Side-chain changes in a minibinder against a bacterial AMMECR1 domain-containing protein

The site on this bacterial AMMECR1 domain-containing protein posed a mixed chemical problem. Nonpolar side chains, which favor burial, lay beside charged groups and exposed backbone, which need water or a polar partner. A 93-residue minibinder had to accommodate both. None of the binders described here was made or assayed, and their structures and binding outcomes were all computed.

Target sequence: MPFTITPVEQKALLKDARETIAAKLEGRKPRYERSPELAKAVASGGSALAVPCGAFVTLHLGKNLRGCIGRMSAGLPLEETVRTMAIEAAFGDPRFPSLSSDEFPRCSIEISALSPMELCPDPYSIKVGVHGLYLIYRGRAGVLLPQVPVEQGWNQQEYLDYICIKAGLPPKSYEAPGAELFTFTAVVFGE

Starting binder: MVVVLHVFLKSQEKLIEFVDFIGDYLPDAKISMHQSDRRKGGLPEFYLIVSSKNENILSFFEDIEKALKGSKEASVEILKATDDEEKGDYIII

Modelled complex:
């Protein structure tokens, strides 16, 4: 079934990510707000927030990347995945120092909530702008989110070339016996 | 242990050779590569996340980092080392 996240749910997830980071910076416990309607929907399992879901949290400082960490596995409800990845993007991304209180008000937050991974038997059926890619082969793995090839201006072959590079694998490794290429989609939303 | 590296290599073939070299020394390693936001000289830079139980993983990469100091053809920099193995499953984009 198509995976959708309503504007109310998107706003709640963005607020969760921001509150999680703020609480850590301030040395306090986070407090997550829900309208009565949304709280009821989550408790009954009728909200996307309760669905086990992989996700990425991206922080930008102005137009520059400031952190982006995620998980592919759908082991936790979306709301918990977002909260955990917000901490990691802000404080656990090895490319950057821990986010400071001075930086945080200037950051914008973007969330990519992932559909379940689907094995892709024909690599040449992938669609730029629709599919993210996850390639696993010989203990190596690489991920590209669906927005990446659009942002980079890649065609389909370039996208396939780059998932191999991303995974540290030879060209056309997705064709090798034992290679697993997965597609997924993402609901991407930001502040 | 999980070790995160910043890697610049002149060609895709050299990058693949380096990953193979890691695998030869650390046969239990899980290696994930993630594209860097920066480019130097028109070539992409990568972050590698290497997870291994080999007790020499850190010294292995320290030796490589030192050996490549001042090279114009390659660089390897250790950005982070941690015993928190759950972070081996996280993805850096």
């Amino acid at each position: 079934m198509p995976f959708t996240i309503t504007p109310v749910e998107q706003k709640a997830l963005l607020k969760d990510a921001r509150e999680t980071i703020a609480a850590k910076l301030e040395g306090r416990k986070p407090r997550y707000e829900r309208s009565p309607e949304l709280a009821k929907a989550v408790a009954s399992g009728g909200s996307a927030l309760a669905v086990p879901c992989g996700a990425f949290v991206t922080l930008h400082l102005g137009k520059n990347l400031r952190g982006c960490i995620g998980r592919m596995s759908a082991g936790l409800p979306l709301e918990e995945t977002v909260r955990t990845m917000a901490i990691e993007a802000a404080f656990g991304d090895p490319r950057f120092p821990s986010l400071s209180s001075d930086e945080f008000p200037r950051c914008s937050i973007e969330i990519s909530a992932l559909s379940p991974m689907e094995l892709c038997p024909d690599p040449y059926s992938i669609k730029v702008g629709v599919h993210g890619l996850y390639l696993i082969y010989r203990g190596r793995a690489g991920v590209l989110l669906p927005q990446v090839p659009v942002e980079q201006g890649w065609n389909q072959q370039e996208y396939l070339d780059y998932i191999c590079i991303k995974a540290g694998l030879p060209p056309k490794s997705y064709e090798a016996p034992g290679a697993e290429l997965f597609t997924f989609t993402a609901v991407v939303f930001g502040e | 242990m999980v070790v995160v590296l910043h890697v610049f290599l002149k060609s895709q073939e050299k990058l693949i050779e380096f990953v193979d070299f890691i695998g030869d020394y650390l046969p239990d390693a899980k290696i994930s590569m993630h594209q860097s936001d920066r480019r130097k000289g028109g070539l992409p830079e990568f972050y590698l996340i290497v997870s291994s139980k080999n007790e020499n993983i850190l010294s292995f990469f320290e030796d490589i980092e030192k050996a490549l100091k001042g090279s114009k053809e390659a660089s390897v920099e250790i950005l982070k080392a941690t015993d928190d193995e759950e972070k081996g499953d996280y993805i850096i984009i």

Each step changed the baseline, the best design up to that point, and was compared with it.

Step 1. Y47Q and I91F were made together. The binder's Tyr47, on the fourth strand, had rested against target Arg95. Its Ile91, in the C-terminal loop, had touched target Phe56 and Val143 and shared a backbone hydrogen bond with Gly70. The pair was predicted to weaken binding and was dropped. The variant could not be placed reliably on the target, so no contacts explained the loss, and neither change could be blamed alone.

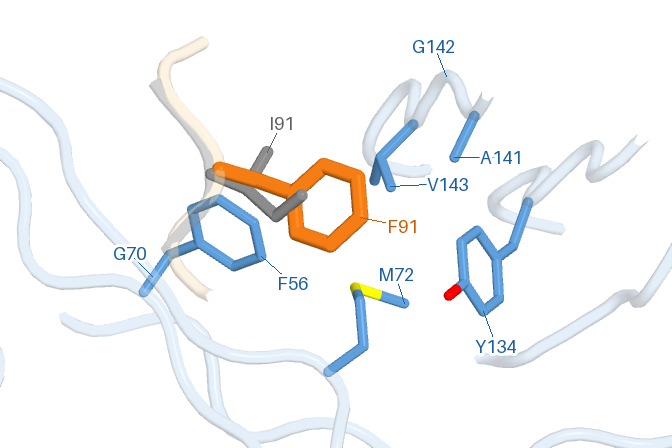
I91F, with the old side chain gray, the new one orange, and target residues including Phe56, Tyr134 and Val143 blue. Here and below, any dashes link polar atoms that lie close in one sampled model; the discussion ignores those that don't recur across predictions.

Step 2. I31N put a polar side chain on the binder's second strand, where Ile31 had paired with the backbone of target Gly139 and Ala141. Predicted affinity was about the same, and the baseline stood. Asn31 kept the bond to Gly139 but not to Ala141. New contacts elsewhere, from binder Lys80 to target Gly92 and from binder Ile91 to target Met72, may have compensated.

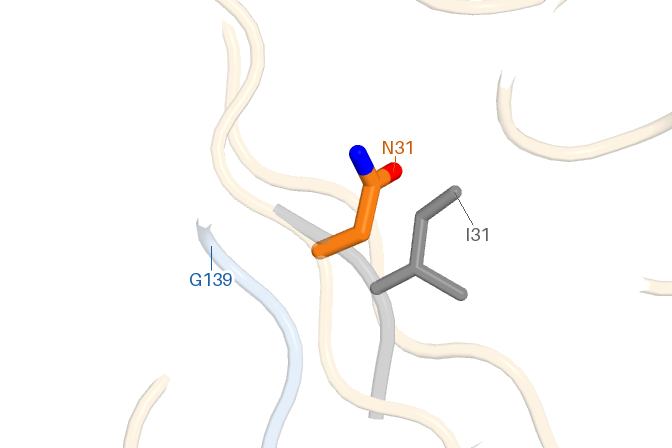
I31N beside target Gly139.

Step 3. I93L altered the binder's C-terminal residue, which had nestled against target Phe56, Cys68 and Val143 while its backbone bonded to Cys68 and Arg95. The variant was predicted to bind better and became the baseline. Leu93 kept those hydrogen bonds and exchanged target Val143 for Leu145. Moving the side-chain branch one carbon outward probably suited the shape of this nonpolar patch.

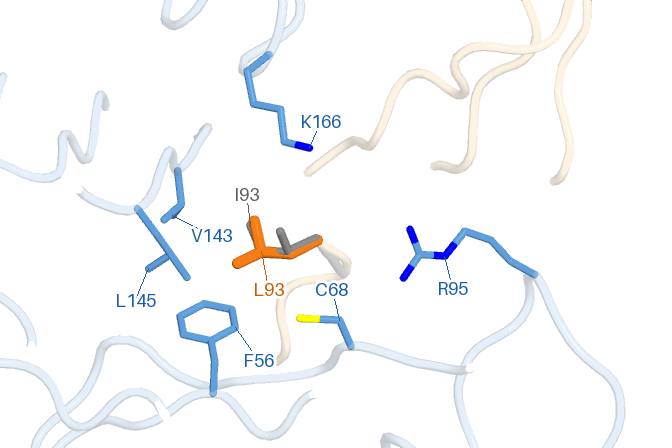
I93L among target Phe56, Cys68, Val143 and Leu145.

Step 4. Y47F removed the hydroxyl from binder Tyr47, which by now lay against target Pro94 and Arg95. This was computed to be favorable and was kept. Phe47 touched the same residues, and binder Gln12 gained a hydrogen bond to the backbone of target Ile165. The ring seemed to be the useful part, offering a flat face to proline and arginine, while the hydroxyl may have been costly to remove from water.

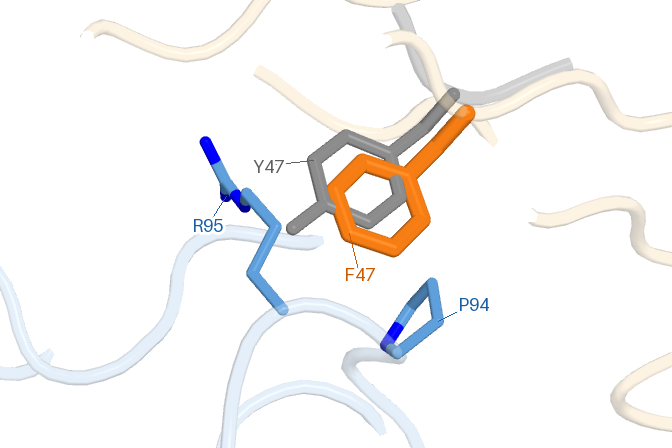
Y47F next to target Pro94 and Arg95.

Step 5. S36T added a methyl group to a binder loop residue that had no persistent contact with the target. Predicted affinity was higher, and the change was carried forward. Thr36 leaned on target Arg95, although binder Met33 lost touch with target Ala167. The extra carbon probably closed a small gap beside the arginine.

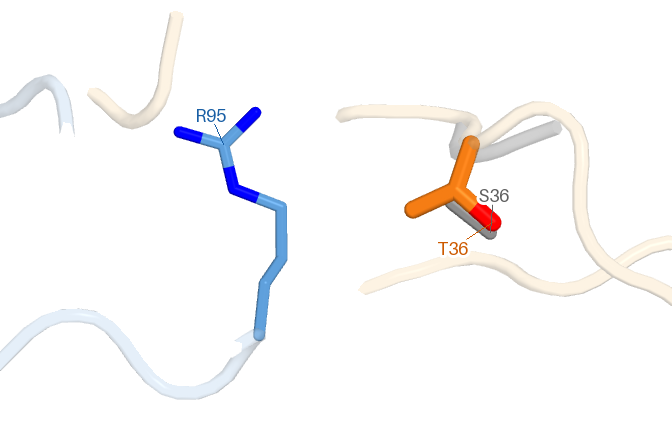
S36T with target Arg95.

Step 6. M33S was combined with I91F. On the binder's second strand, Met33 had contacted target Lys166 and Gly168, while binder Ile91 had met target Phe56, Met72 and Val143. By the model, the variant was more likely to bind, and both changes entered the baseline. Ser33 only grazed its former partners. Phe91 kept its own, including the Gly70 backbone bond, and also reached target Tyr134, Ala141 and Gly142. Binder Ile16 picked up target Leu169 and Pro170. Better filling of a nonpolar pocket by the ring was a plausible cause, though neither change was tried alone. In hindsight, Y47Q became the likelier problem in step 1.

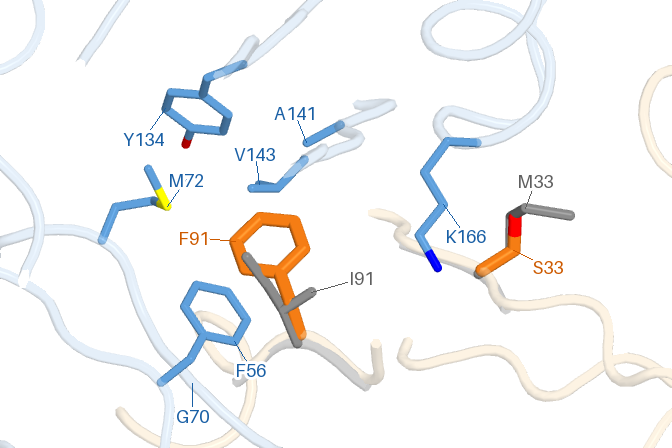
I91F and M33S with target residues including Phe56, Met72, Tyr134 and Lys166.

Step 7. F47I came with E86H. Binder Phe47 had covered target Pro94 and Arg95, and Glu86, on the binder's third helix, had formed a salt bridge with target Arg71. The variant was predicted to bind far worse and was discarded. Ile47 reached only Pro94, His86 scarcely met Arg71, and binder His34 no longer lay against Arg95. Reduced packing and the lost charge pair could both have contributed.

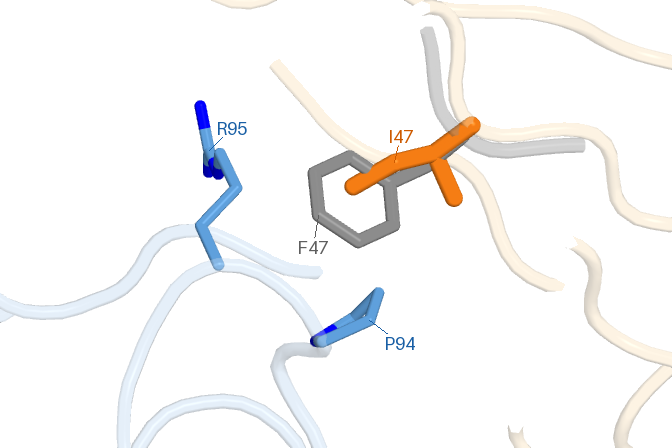
F47I beside target Pro94 and Arg95.

Step 8. F91W enlarged the binder ring that sat among target Phe56, Met72, Tyr134, Ala141, Gly142 and Val143. The change was computed to be strongly unfavorable, so phenylalanine stayed. Trp91 had the same neighbors and the same backbone bond to target Gly70, leaving the drop unexplained by contacts alone. The bulkier indole may have crowded the pocket or buried its NH without a partner.

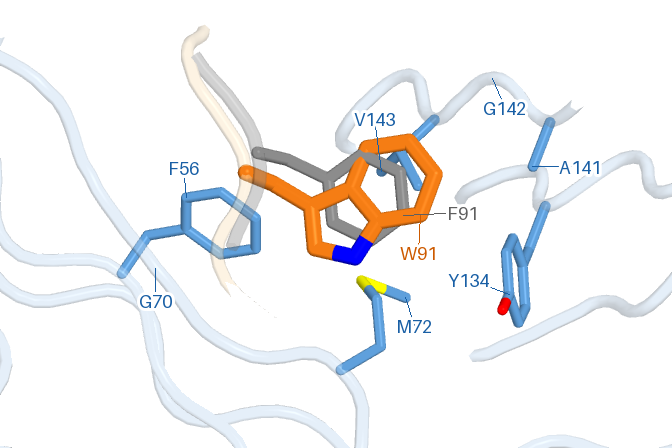
F91W among target residues including Phe56, Met72, Tyr134 and Val143.

Step 9. H34A and L93G trimmed two binder side chains. His34, on the second strand, had hydrogen-bonded to target Arg95 and Lys166, and Leu93 had touched target Phe56, Cys68 and Leu145. Predicted binding hardly moved, and the baseline was retained. Ala34 made no lasting contact, while Gly93 kept only its backbone bonds to target Cys68 and Arg95. The contacts did not explain why so much could be removed, although the surviving bonds may have held the terminus in place.

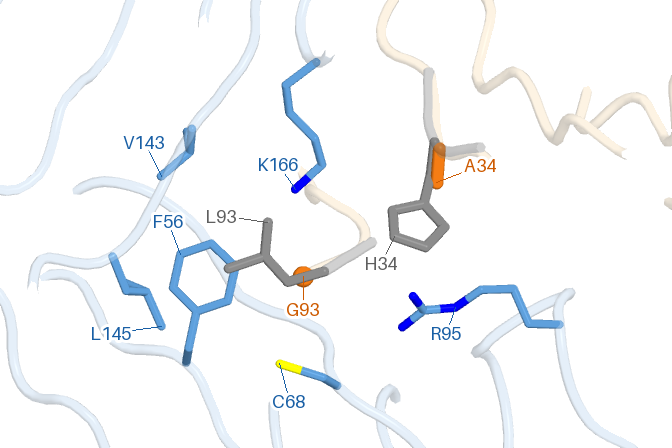
L93G and H34A with target Phe56, Cys68, Arg95, Leu145 and Lys166.

Step 10. H34P replaced the same binder histidine, the partner of target Arg95 and Lys166, with proline. Predicted affinity was far lower, and the change was rejected. Pro34 merely brushed Lys166, and the backbone of binder Ile92 lost its hydrogen bond to that lysine. Proline lacks a backbone NH and fits poorly in strands, so it probably disturbed the local structure in a way alanine had not.

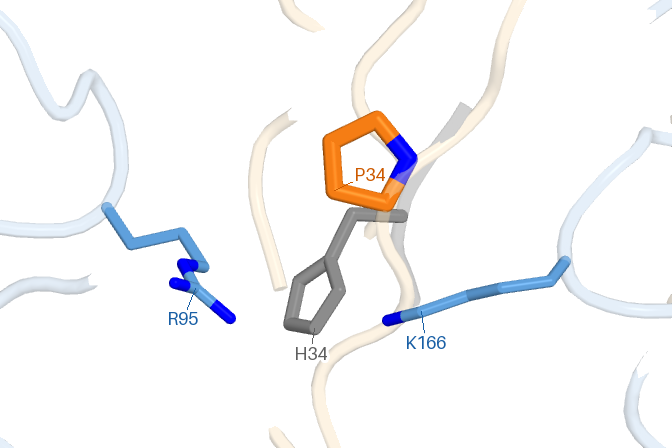
H34P near target Arg95 and Lys166.

Step 11. D89Q neutralized an aspartate on the binder's third helix that had formed a salt bridge with target Arg71. The change was computed to be roughly neutral and was not adopted. Gln89 still lay against the arginine. With binder Glu86 available to pair with that charge, this salt bridge may have been dispensable.

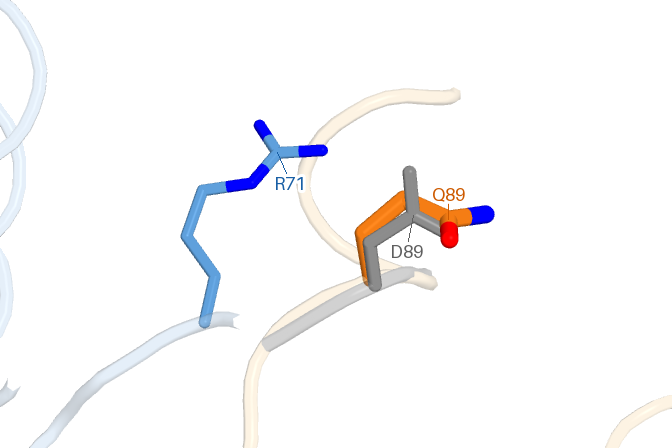
D89Q beside target Arg71.

Step 12. T36E placed an acid in the binder loop where threonine had touched target Arg95. By the model, this variant was less likely to bind, and Thr36 remained. Glu36 kept the contact and added a salt bridge, but binder His34 lost its packing against the same arginine. An exposed charge pair often gains little over hydration, and here it may not have repaid the disturbance to a neighbor.

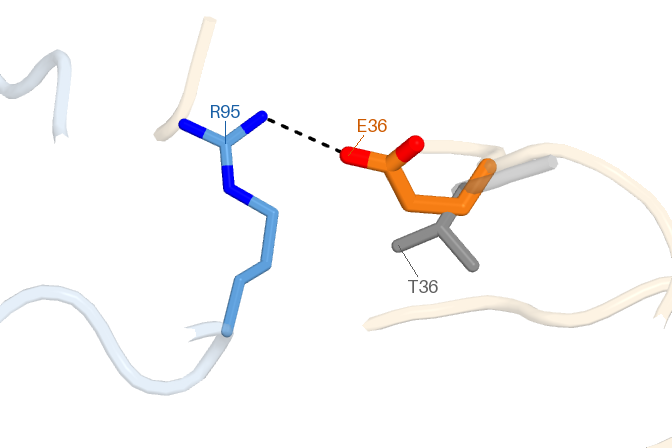
T36E with target Arg95.

Step 13. Q12F was paired with N54D. Gln12, on the binder's first helix, had touched target Ile165 and bonded to its backbone, whereas binder loop residue Asn54 had no regular target partner. Predicted affinity was essentially unchanged, and neither change was kept. Phe12 gave up the hydrogen bond and contacted target Ile165 and Gly168, while Asp54 stayed out of the interface. Added nonpolar contact may have balanced the lost bond.

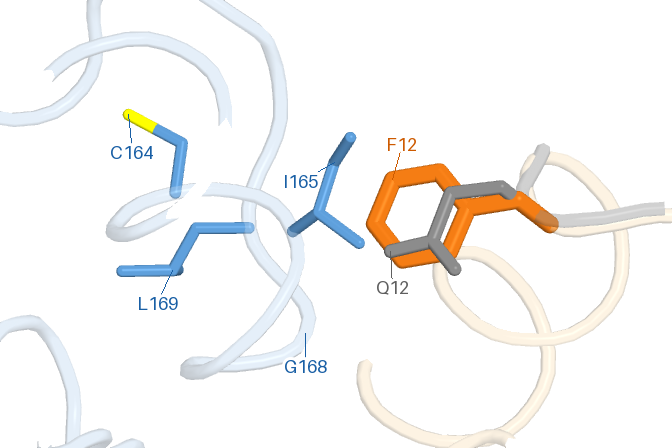
Q12F near target Cys164, Ile165, Gly168 and Leu169.

Step 14. E86Y substituted tyrosine for the binder glutamate that paired with target Arg71. It was predicted to weaken binding and was set aside. Tyr86 hydrogen-bonded to Arg71 and rested against both it and target Leu76. Broader contact apparently could not replace a negative charge here, a reading also consistent with step 7.

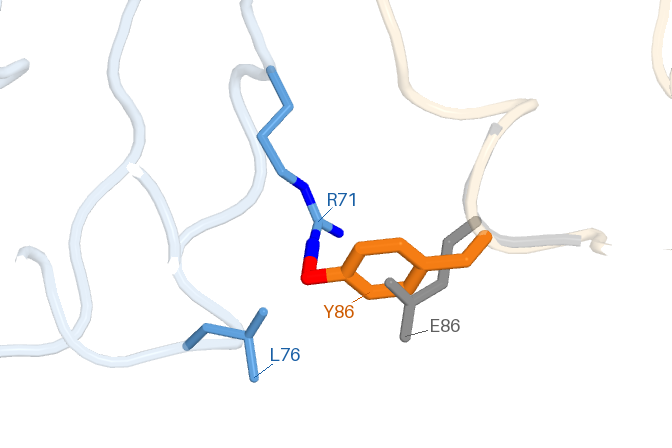
E86Y with target Arg71 and Leu76.

Step 15. I16L accompanied F91W. Ile16, on the binder's first helix, had contacted target Leu169 and Pro170, and binder Phe91 had occupied the pocket around target Phe56. The combination was computed to be highly unfavorable, leaving the baseline intact. Leu16 added target Gly168, Trp91 kept the pocket contacts, and binder Tyr90 lost target Ile69. Tryptophan alone had caused a large predicted loss in step 8, making it the likely cause, and the effect of I16L remained unknown.

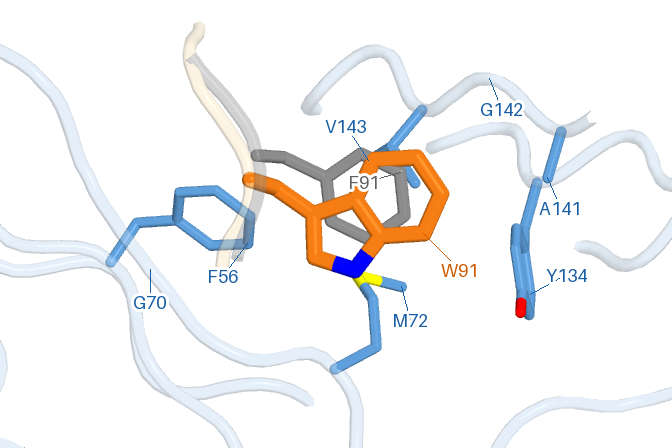
F91W with target residues including Phe56, Gly70, Tyr134 and Ala141.

Step 16. H34M put a flexible, nonpolar side chain where the binder's histidine had bonded to target Arg95 and Lys166. The variant was predicted to bind worse, so His34 stayed. Met34 made only glancing contact with those residues, and binder Ile92 lost its backbone bond to Lys166. That loss had appeared with proline but not in the alanine variant, suggesting that it mattered more than the histidine's own bonds.

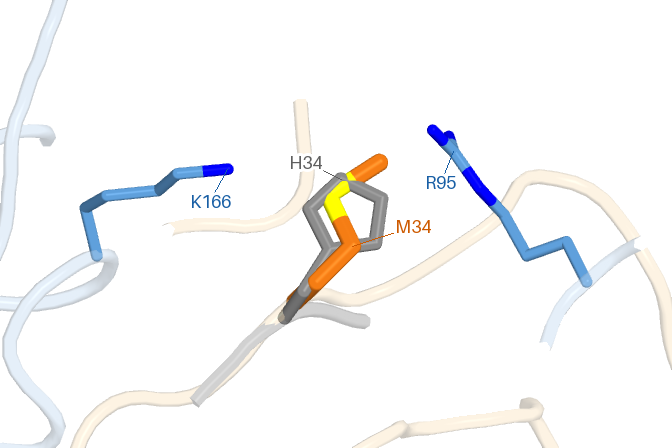
H34M near target Arg95 and Lys166.

Step 17. V4I and V19L each added a carbon to the binder. Val4, on the first strand, had touched target Pro94. Val19, on the first helix, had lain against target Arg140 and hydrogen-bonded to it through the binder backbone. Together the changes were predicted to strengthen binding, and both were kept. Ile4 still met Pro94, while Leu19 lost the hydrogen bond but contacted target Gly168 as well as Arg140. Snugger packing was a likely reason, though the two contributions could not be separated.

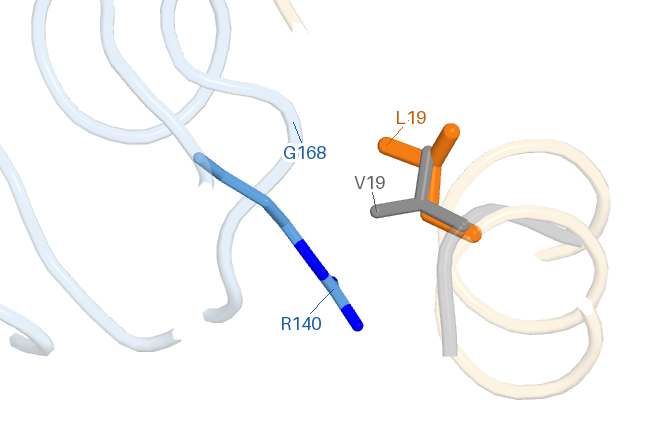
V19L beside target Arg140 and Gly168.

The best design overall came from step 17 and carried V4I, V19L, M33S, S36T, Y47F, I91F and I93L. It was predicted to bind far better than the start, and its interface was modelled with confidence.

Final binder: MVVILHVFLKSQEKLIEFLDFIGDYLPDAKISSHQTDRRKGGLPEFFLIVSSKNENILSFFEDIEKALKGSKEASVEILKATDDEEKGDYFIL

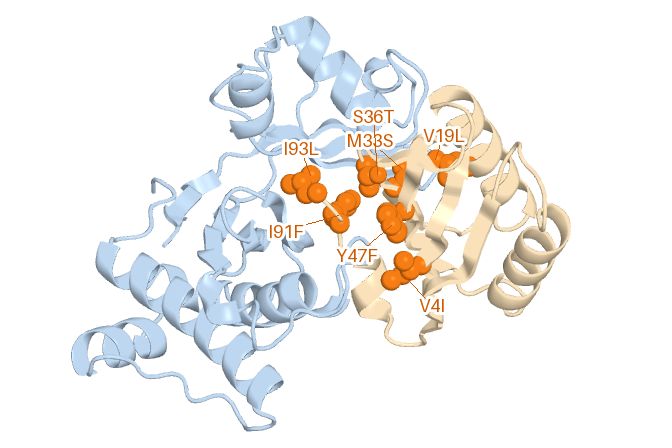
The final complex, with the target pale blue, the binder pale orange and side chains that differ from the start as orange spheres.

The predictions favored a binder whose C-terminal loop paired its backbone with target Cys68 and Gly70, with binder Tyr90, Phe91, Ile92 and Leu93 covering the surrounding surface. Phenylalanine suited binder position 91, although it was adopted only alongside Ser33. Leucine was preferred to isoleucine at 93, yet glycine was tolerated there together with Ala34, so avoiding a poor shape may have mattered more than bulk.

Around target Pro94 and Arg95, the model favored a plain aromatic ring at binder position 47 and a small, neutral threonine at 36. Opposite target Arg71, it favored an acid at binder position 86 and was indifferent to losing one at 89. Slightly larger aliphatic residues at binder positions 4 and 19 were favored as a pair. Salt bridges from binder Asp20 to target Arg140 and from binder Lys87 to target Glu88 persisted but were never probed. The choices to avoid in the binder, by these predictions, were tryptophan at 91 and proline at 34 above all, followed by methionine at 34, glutamate at 36, tyrosine at 86 and probably any loss of the ring at 47.